# Nanobody variants against a Halorubrum PKD domain-containing protein

The target was a PKD domain-containing protein from Halorubrum, possibly a single domain of it.

Target sequence: MDSLADLALGDVNLFNETEDVLTGTVTITGPGDETVLSESFELPPESDDEDTNENSDEDGVTAYEDVWTEPGTYEASVELDSESEVQGESTASESISIDNTSEEMLAIAFGMEEVDDAIGFMVGESLSDFAQA

Starting nanobody, numbered sequentially: QVQLVESGGGLVQAGGSLRLSCAASGRTSGRYLRGWFRQAPGKEREFVAVVERSGVFADYAHSVKGRFTISRDNAKNTVYLQMNSLKPEDTAVYYCAVFNPVGGQITLNYWGQGTQVTVSS

In silico complex, binder last:
């Protein structure tokens, strides 16, 4: 696997915890109102089996590198295509603070059962931050 | 819903090793983050280790770093915790878990019954 495709997490990470393929657009605007990320995505659900090819896909997860350009407040937004609603929601946005551009990561998760919102946002510096919140 | 079954606990002398296993069943076997927690009598449950789906990246509590190794075998839907250089203070019930990366409340994730690890001096 090439190193970019094998990165577990990047600066921005999308997690599809629903049972549907989600399509949409993620947009991040930086502290100077510049667009630092604007990407469309097609995010299959997490596989619950072993029958997908083994050299393949990070089903249910997409990561983006090199998003944070400077410390400051970023605006993160997601707009799902009309066929891709999560619990009746197709858009969500969050203002996030990034102090450590080299270590902080944003997680955006769709369909979480532990959170009242259908689309959740969380910043952490490590896997343990995401496991503990 | 996810059903988690821990195994591999037991009684071991200080300095010894054990390997714990956590088999997951149900429709969410491919959950991205899986981990281990432990709880000693009279104490709060504490984080031990977490690994992401590819198995390449893991993180550990400071108290176990360098002694414990988490791994996963996705073909078997099983997560392992290799515990080396065990100390009496590692004595606890060990639980595995799956969790959402954004949930923030680990207690809302599914927990198994736990497996007892007892380290004698």
């Amino acid at each position: 696997m090439d190193s970019l495709a094998d990165l577990a997490l990047g600066d921005v990470n999308l997690f599809n915890e629903t049972e549907d393929v989600l399509t949409g657009t993620v947009t991040i605007t930086g502290p100077g109102d510049e667009t630092v990320l604007s990407e469309s995505f097609e995010l299959p659900p997490e596989s619950d089996d072993e029958d997908t090819n083994e050299n393949s896909d990070e089903d249910g997860v997409t990561a983006y590198e090199d998003v944070w350009t400077e410390p400051g407040t970023y605006e993160a937004s997601v707009e799902l295509d009309s066929e891709s609603e999560v619990q009746g929601e197709s858009t969500a946005s969050e203002s996030i603070s990034i102090d450590n551009t080299s270590e902080e990561m944003l997680a955006i998760a769709f369909g979480m059962e532990e959170v009242d919102d259908a689309i959740g946002f969380m910043v952490g510096e490590s896997l343990s931050d995401f496991a503990q919140a | 819903q996810v059903q988690l079954v821990e195994s591999g606990g037991g009684l071991v002398q200080a300095g010894g090793s054990l390997r714990l296993s956590c088999a997951a069943s149900g429709r969410t076997s491919g959950r991205y983050l899986r981990g281990w927690f432990r709880q000693a009598p009279g104490k709060e449950r504490e984080f031990v280790a977490v690994v992401e789906r590819s198995g390449v990246f893991a993180d550990y509590a400071h108290s176990v770093k360098g002694r414990f190794t988490i791994s996963r075998d996705n073909a078997k839907n099983t997560v392992y915790l290799q515990m080396n250089s065990l100390k009496p203070e590692d004595t606890a019930v060990y639980y595995c878990a799956v969790f959402n990366p954004v949930g923030g409340q680990i207690t809302l994730n599914y927990w198994g019954q736990g497996t007892q690890v007892t380290v004698s001096s």

All structures and outcomes here were computed, not measured, with each effect judged from a predicted interface.

## Gly30→Leu + Arg53→Ile + Ile106→Tyr + Leu108→Met

The binder's Gly30 (CDR1) grazed target Glu46, and Arg53 (CDR2) hydrogen-bonded to the backbone of target Glu58 and Asp59. In CDR3, Ile106 brushed target Ala131 and Leu108 rested on target Glu114.

The variant came out far behind the starting design in the prediction, with no reliable pose. Removing a positive charge beside acidic residues may have contributed.

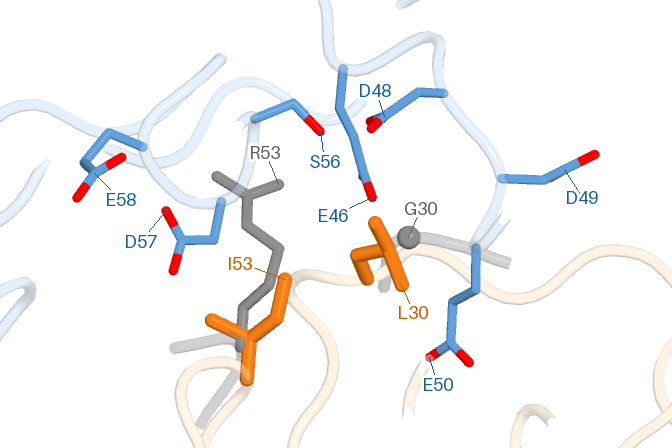
Arg53→Ile and Gly30→Leu near target Glu46, Asp57 and Glu58, with old side chains gray, new ones orange and target residues blue. Here and below, any dashes link polar atoms that lie close in one sampled model; a bond that most other predictions lack is treated as absent in the text.

## Gly30→Ser + Asn100→Tyr + Gly103→Ser + Gly104→Asp

Besides Gly30, these swaps altered CDR3, where Asn100 lay against target Glu17, Gly103 skimmed target Val115, and Gly104 skimmed target Gln132 and Ala133.

The combination was predicted to be strongly deleterious and gave no dependable complex. Glycine permits backbone turns that other residues resist, so the loops may have lost their shape.

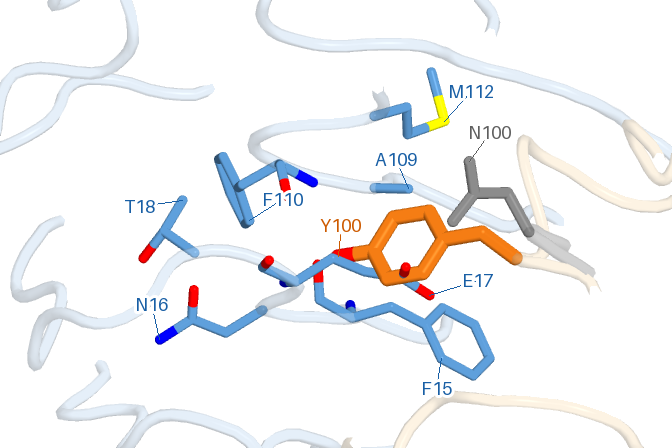
Asn100→Tyr, laid onto the earlier pose, near target Phe15, Glu17 and Met112.

## Arg27→Gln + Arg31→Tyr

In CDR1, Arg27 lightly touched target Asp48, and Arg31 formed a salt bridge with target Glu17.

Predicted binding was much weaker, and the binder could not be placed with confidence. Both swaps removed positive charge, probably a poor trade against these acidic loops.

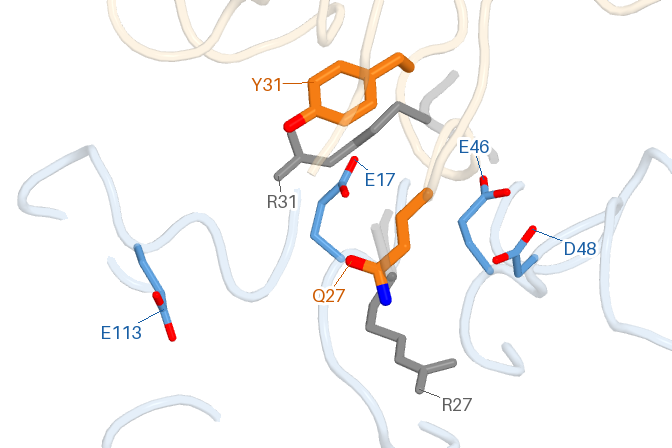
Arg31→Tyr and Arg27→Gln near target Glu17, Glu46 and Asp48.

## Thr28→Pro + Phe57→Leu + Val102→Pro + Gly104→Pro

Thr28 had no stable partner, and Gly104 only a marginal contact. Phe57 (CDR2) covered target Leu7 and Ala8, while Val102 (CDR3) sat in a hydrophobic patch including target Ala109, Met112, Phe121 and Met122.

This variant fell far behind in the prediction and had no trustworthy pose. Proline restricts the backbone, and the new prolines may have distorted CDR1 or CDR3.

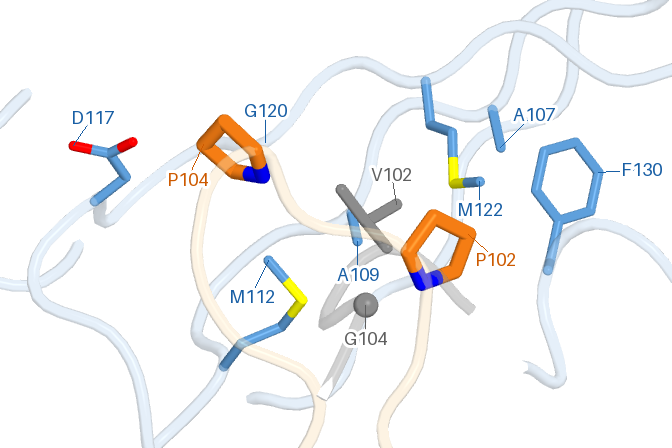
Val102→Pro and Gly104→Pro near target Ala109, Met112 and Met122.

## Ser29→Arg + Gly30→Arg + Arg53→Tyr + Val102→Met

Ser29 made no lasting contact and Gly30 grazed target Glu46. Arg53 held the backbone of the target's acidic loop, and Val102 occupied the hydrophobic patch.

The variant was predicted to bind much more tightly and became the best design so far.

In a shifted pose, Arg29 formed salt bridges with target Glu17 and Glu46. Arg30 packed against target Phe15 and Val61, hydrogen-bonded to target Ser47 and Asp59, and paired with target Asp49. Tyr53 hardly touched the target, while Met102 lay on target Met112 and Met122. The arginines, whose long stems can cover nonpolar surface while their tips reach acids, were the likeliest source of the gain, though no swap was tested alone.

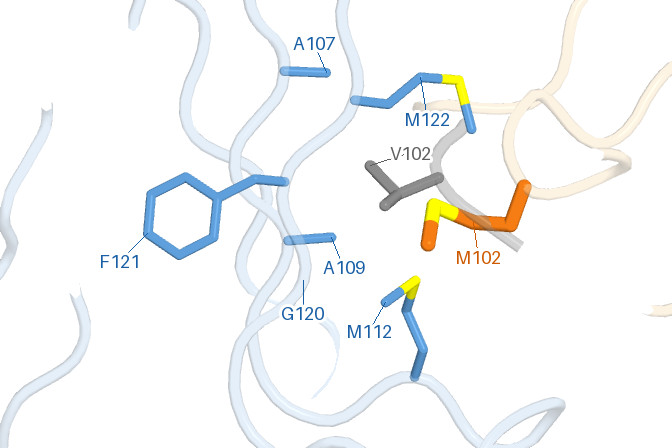
Val102→Met near target Met112, Phe121 and Met122.

## Ser54→Val + Ala58→Val + Asp59→Trp + Met102→Phe

In CDR2, Ser54 brushed target Leu7 and Ala8, Ala58 brushed target Leu127, and Asp59 hydrogen-bonded to target Ser128. Met102 lay on the target's methionines.

The prediction put this variant far behind the best design so far.

The pose moved, and neither valine made steady contact. Trp59 packed along the target helix at Leu127, Ser128 and Ala131 without the hydrogen bond, and Phe102 lodged near target Leu9, Phe15 and Leu106. The bulky rings may have displaced the binder from a better fit.

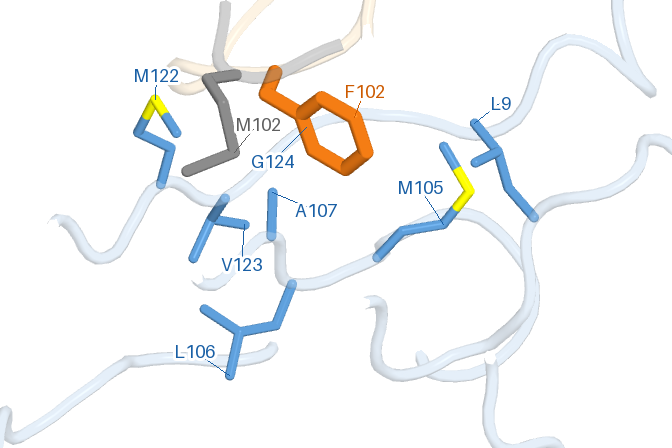
Met102→Phe, with the old binder laid onto the new pose, near target Leu9, Leu106 and Met122.

## Tyr53→Met + Phe99→Leu

Tyr53 just reached target Asp49, and Phe99 (CDR3) rested on target Ala131.

The pair was predicted to be highly deleterious, leaving no convincing pose. Such modest contacts did not explain so large a loss.

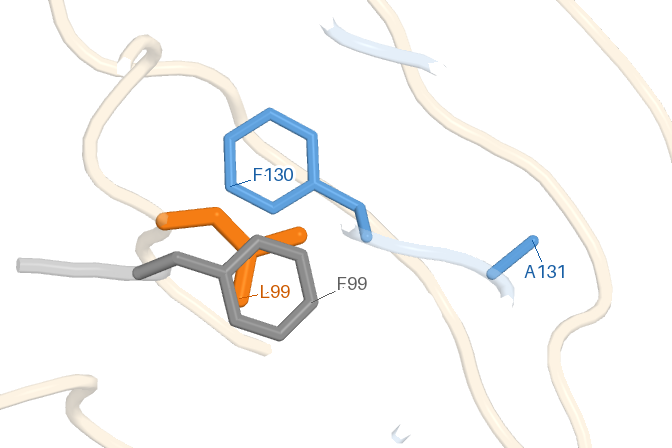
Phe99→Leu near target Phe130 and Ala131.

## Arg29→Glu + Glu52→Asp + Ser54→Asp + Asn100→Gly

Arg29 bridged target Glu17 and Glu46, Glu52 leaned on target Leu9 and Leu127, Ser54 made only glancing contact, and Asn100 hydrogen-bonded to target Glu114.

Much weaker binding was predicted, with no reliable placement. Reversing the charge at position 29 probably turned attraction into repulsion, although the other swaps could also have mattered.

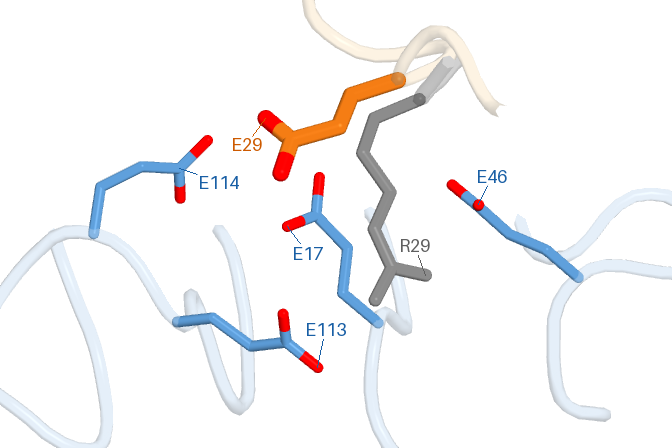
Arg29→Glu, laid onto the earlier pose, near target Glu17, Glu46 and Glu113.

## Val56→Ala + Ile106→Pro

Val56 (CDR2) packed against target Ala8, while Ile106 had no steady contact in this pose.

The variant came out ahead in the prediction, and both swaps were carried forward.

Ala56 only grazed target Ala8, and Pro106 stayed off the target. Elsewhere, the binder's Phe37 reached target Ala133 and its Asn109 hydrogen-bonded to the backbone of target Gln132. The benefit was probably indirect, perhaps from proline stiffening CDR3.

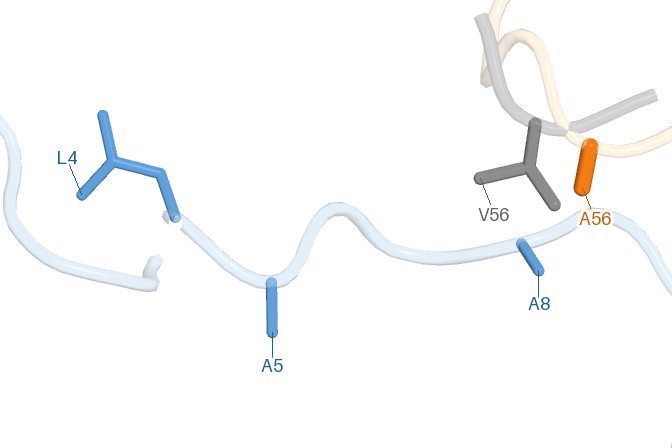
Val56→Ala near target Leu4, Ala5 and Ala8.

## Arg30→Tyr + Tyr53→Lys + Asp59→Ser + Thr107→Ile

Arg30 packed on target Phe15 and Val61 and hydrogen-bonded to the target's acidic loops. The binder's Asp59 bonded to both backbone and side chain of target Ser128. Tyr53 and Thr107 had no regular partners.

These swaps were predicted to be severely deleterious, and no credible complex emerged. Disturbing polar anchors on both the loops and the helix was the likely cause.

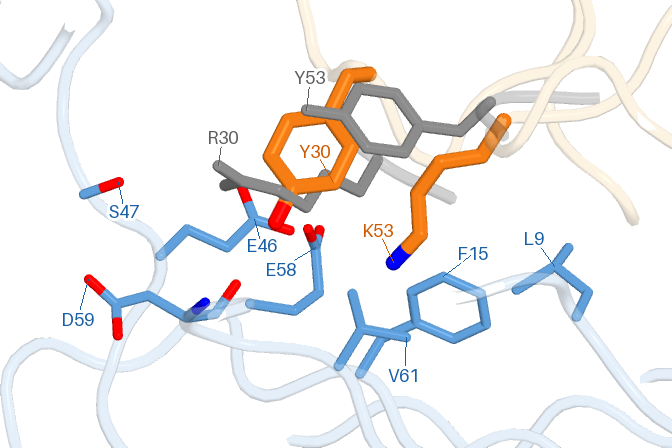
Arg30→Tyr and Tyr53→Lys, laid onto the earlier pose, near target Phe15, Glu46 and Asp59.

## Gly104→Pro + Asn109→Tyr

Gly104 made no steady contact, and Asn109 (CDR3) hydrogen-bonded to the backbone of target Gln132.

In the prediction, the variant finished far behind the best design so far.

Pro104 met target Glu114, and Tyr109 bonded to the backbone of target Phe130. The binder's Met102 lost its contacts with target Glu114 and Val115, suggesting that the proline had rearranged CDR3.

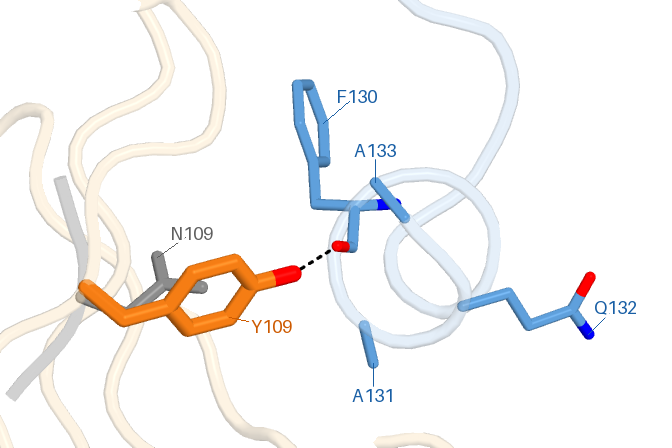
Asn109→Tyr near target Phe130, Ala131 and Gln132.

## Gly103→Ala + Asn109→Leu

Gly103 skimmed target Phe121 and Met122, while Asn109 held the backbone of target Gln132.

The variant was predicted to bind far more weakly.

Ala103 scarcely touched target Met122, and Leu109, whose side chain cannot hydrogen-bond, lost contact. The pose shifted, taking the binder's Val50 and Phe99 off target Ala131. Either the missing bond or reduced freedom at position 103 could have been responsible.

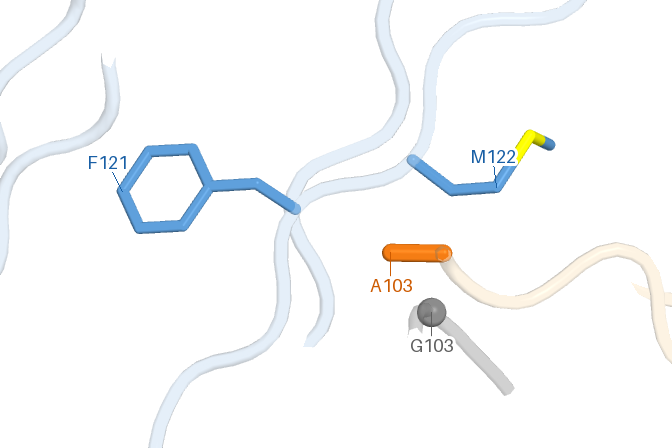
Gly103→Ala near target Phe121 and Met122.

## Ala58→Thr + Gly104→Pro

Ala58 lightly touched target Leu127, and Gly104 had no stable partner.

This pair came out behind in the prediction.

Thr58 kept the light contact, and Pro104 packed against target Val115. The binder's Met102 moved from target Glu114 and Val115 to Ala107, Ala109 and Phe121, again pointing to a reshaped loop.

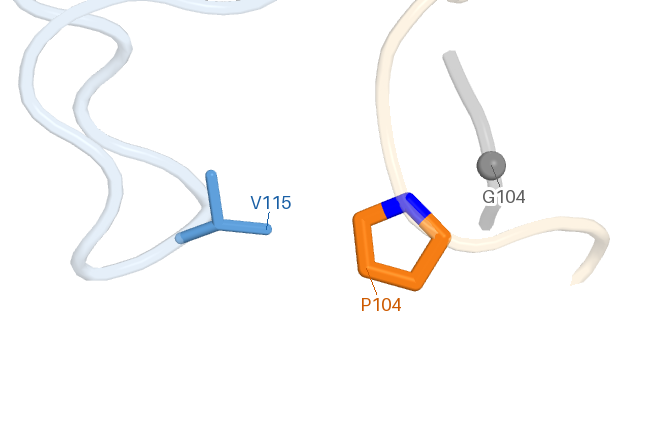
Gly104→Pro, with the old binder laid onto the new pose, near target Val115.

## Phe99→Val + Asn109→Tyr

Both positions faced the target's C-terminal helix, with Phe99 on target Ala131 and Asn109 bonded to the backbone of target Gln132.

The swaps were predicted to be beneficial, and the variant became the best design so far.

Val99 still touched target Ala131, while Tyr109 packed against that residue and hydrogen-bonded to its backbone. The framework's Phe47 gained contact with target Gln132. Valine may have made room for the tyrosine ring. Tyr109 had fared poorly alongside Phe99 and Pro104, so its value may depend on its neighbors.

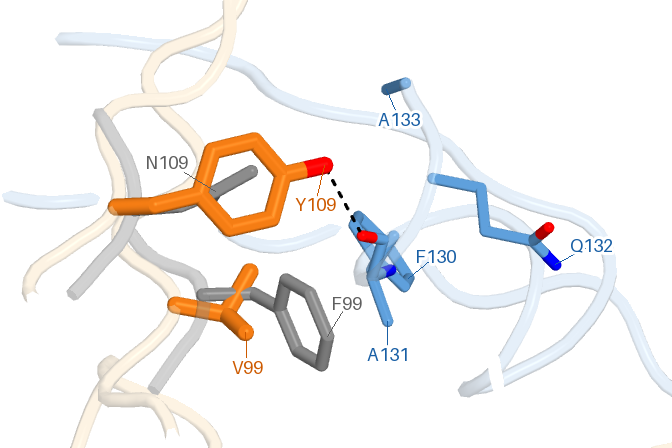
Asn109→Tyr and Phe99→Val near target Phe130, Ala131 and Gln132.

## Gly104→Pro + Gln105→Asp

Gly104 remained without a steady contact, and Gln105 rested on target Val115.

Weaker binding was predicted than for the best design so far.

Neither new residue engaged the target, and the binder's Met102 left target Glu114 for Met112. Aspartate may have been repelled by nearby target glutamates. Every variant with Pro104 fell behind, though that swap was never isolated.

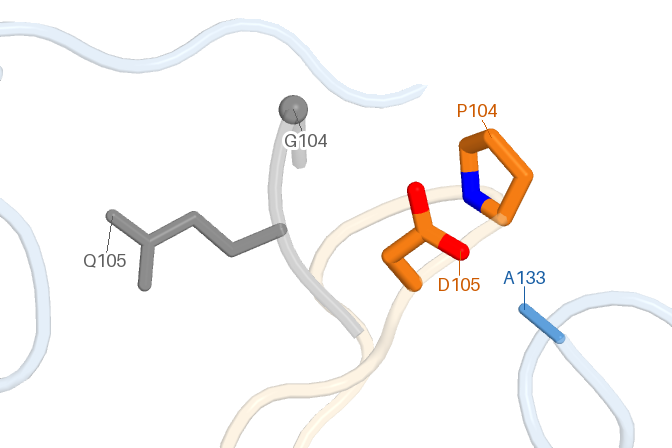
Gly104→Pro and Gln105→Asp, with the old binder laid onto the new pose, near target Ala133.

## The resulting design

The best design overall carried Ser29→Arg + Gly30→Arg + Arg53→Tyr + Val56→Ala + Phe99→Val + Val102→Met + Ile106→Pro + Asn109→Tyr. It came out far ahead of the start in the prediction, with a confidently modelled interface.

Final sequence: QVQLVESGGGLVQAGGSLRLSCAASGRTRRRYLRGWFRQAPGKEREFVAVVEYSGAFADYAHSVKGRFTISRDNAKNTVYLQMNSLKPEDTAVYYCAVVNPMGGQPTLYYWGQGTQVTVSS

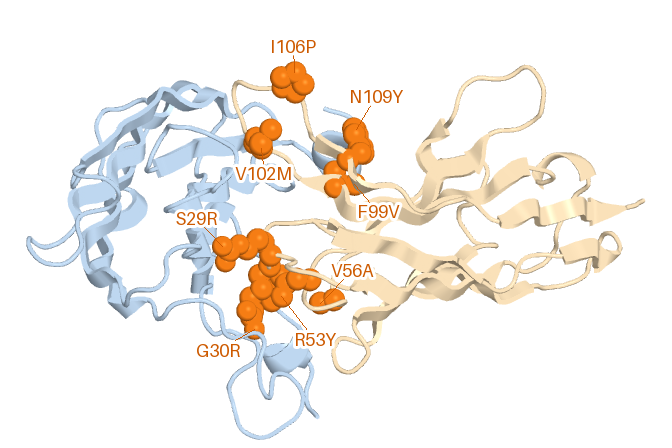
The final complex, with the target pale blue, the binder pale orange and side chains that differ from the start as orange spheres.

## What the target wants from a binder

The predictions favored a positively charged CDR1. Arginines at binder positions 27, 29, 30 and 31 met target Glu17, Glu46, Asp48, Glu113 and Glu114, and the last two arginines also covered target Phe15.

Along the target helix from Leu127 to Gln132, they favored nonpolar packing from the binder's Leu33, Phe47, Val50, Val99 and Pro101. The binder's Asp59 and Tyr109 added hydrogen bonds to target Ser128 and Ala131. Near target Glu114 and Val115, the preferred design used hydrogen bonds from Tyr32 and Asn100 and packing from the flexible Met102 and Gln105.

The predictions disfavored variants that removed CDR1 arginines, added acidic residues, or replaced the binder's Asp59, Gly103 or Gly104. Proline was accommodated at position 106 but accompanied losses at 104. Because every variant combined swaps, these preferences remained inferences about the individual positions.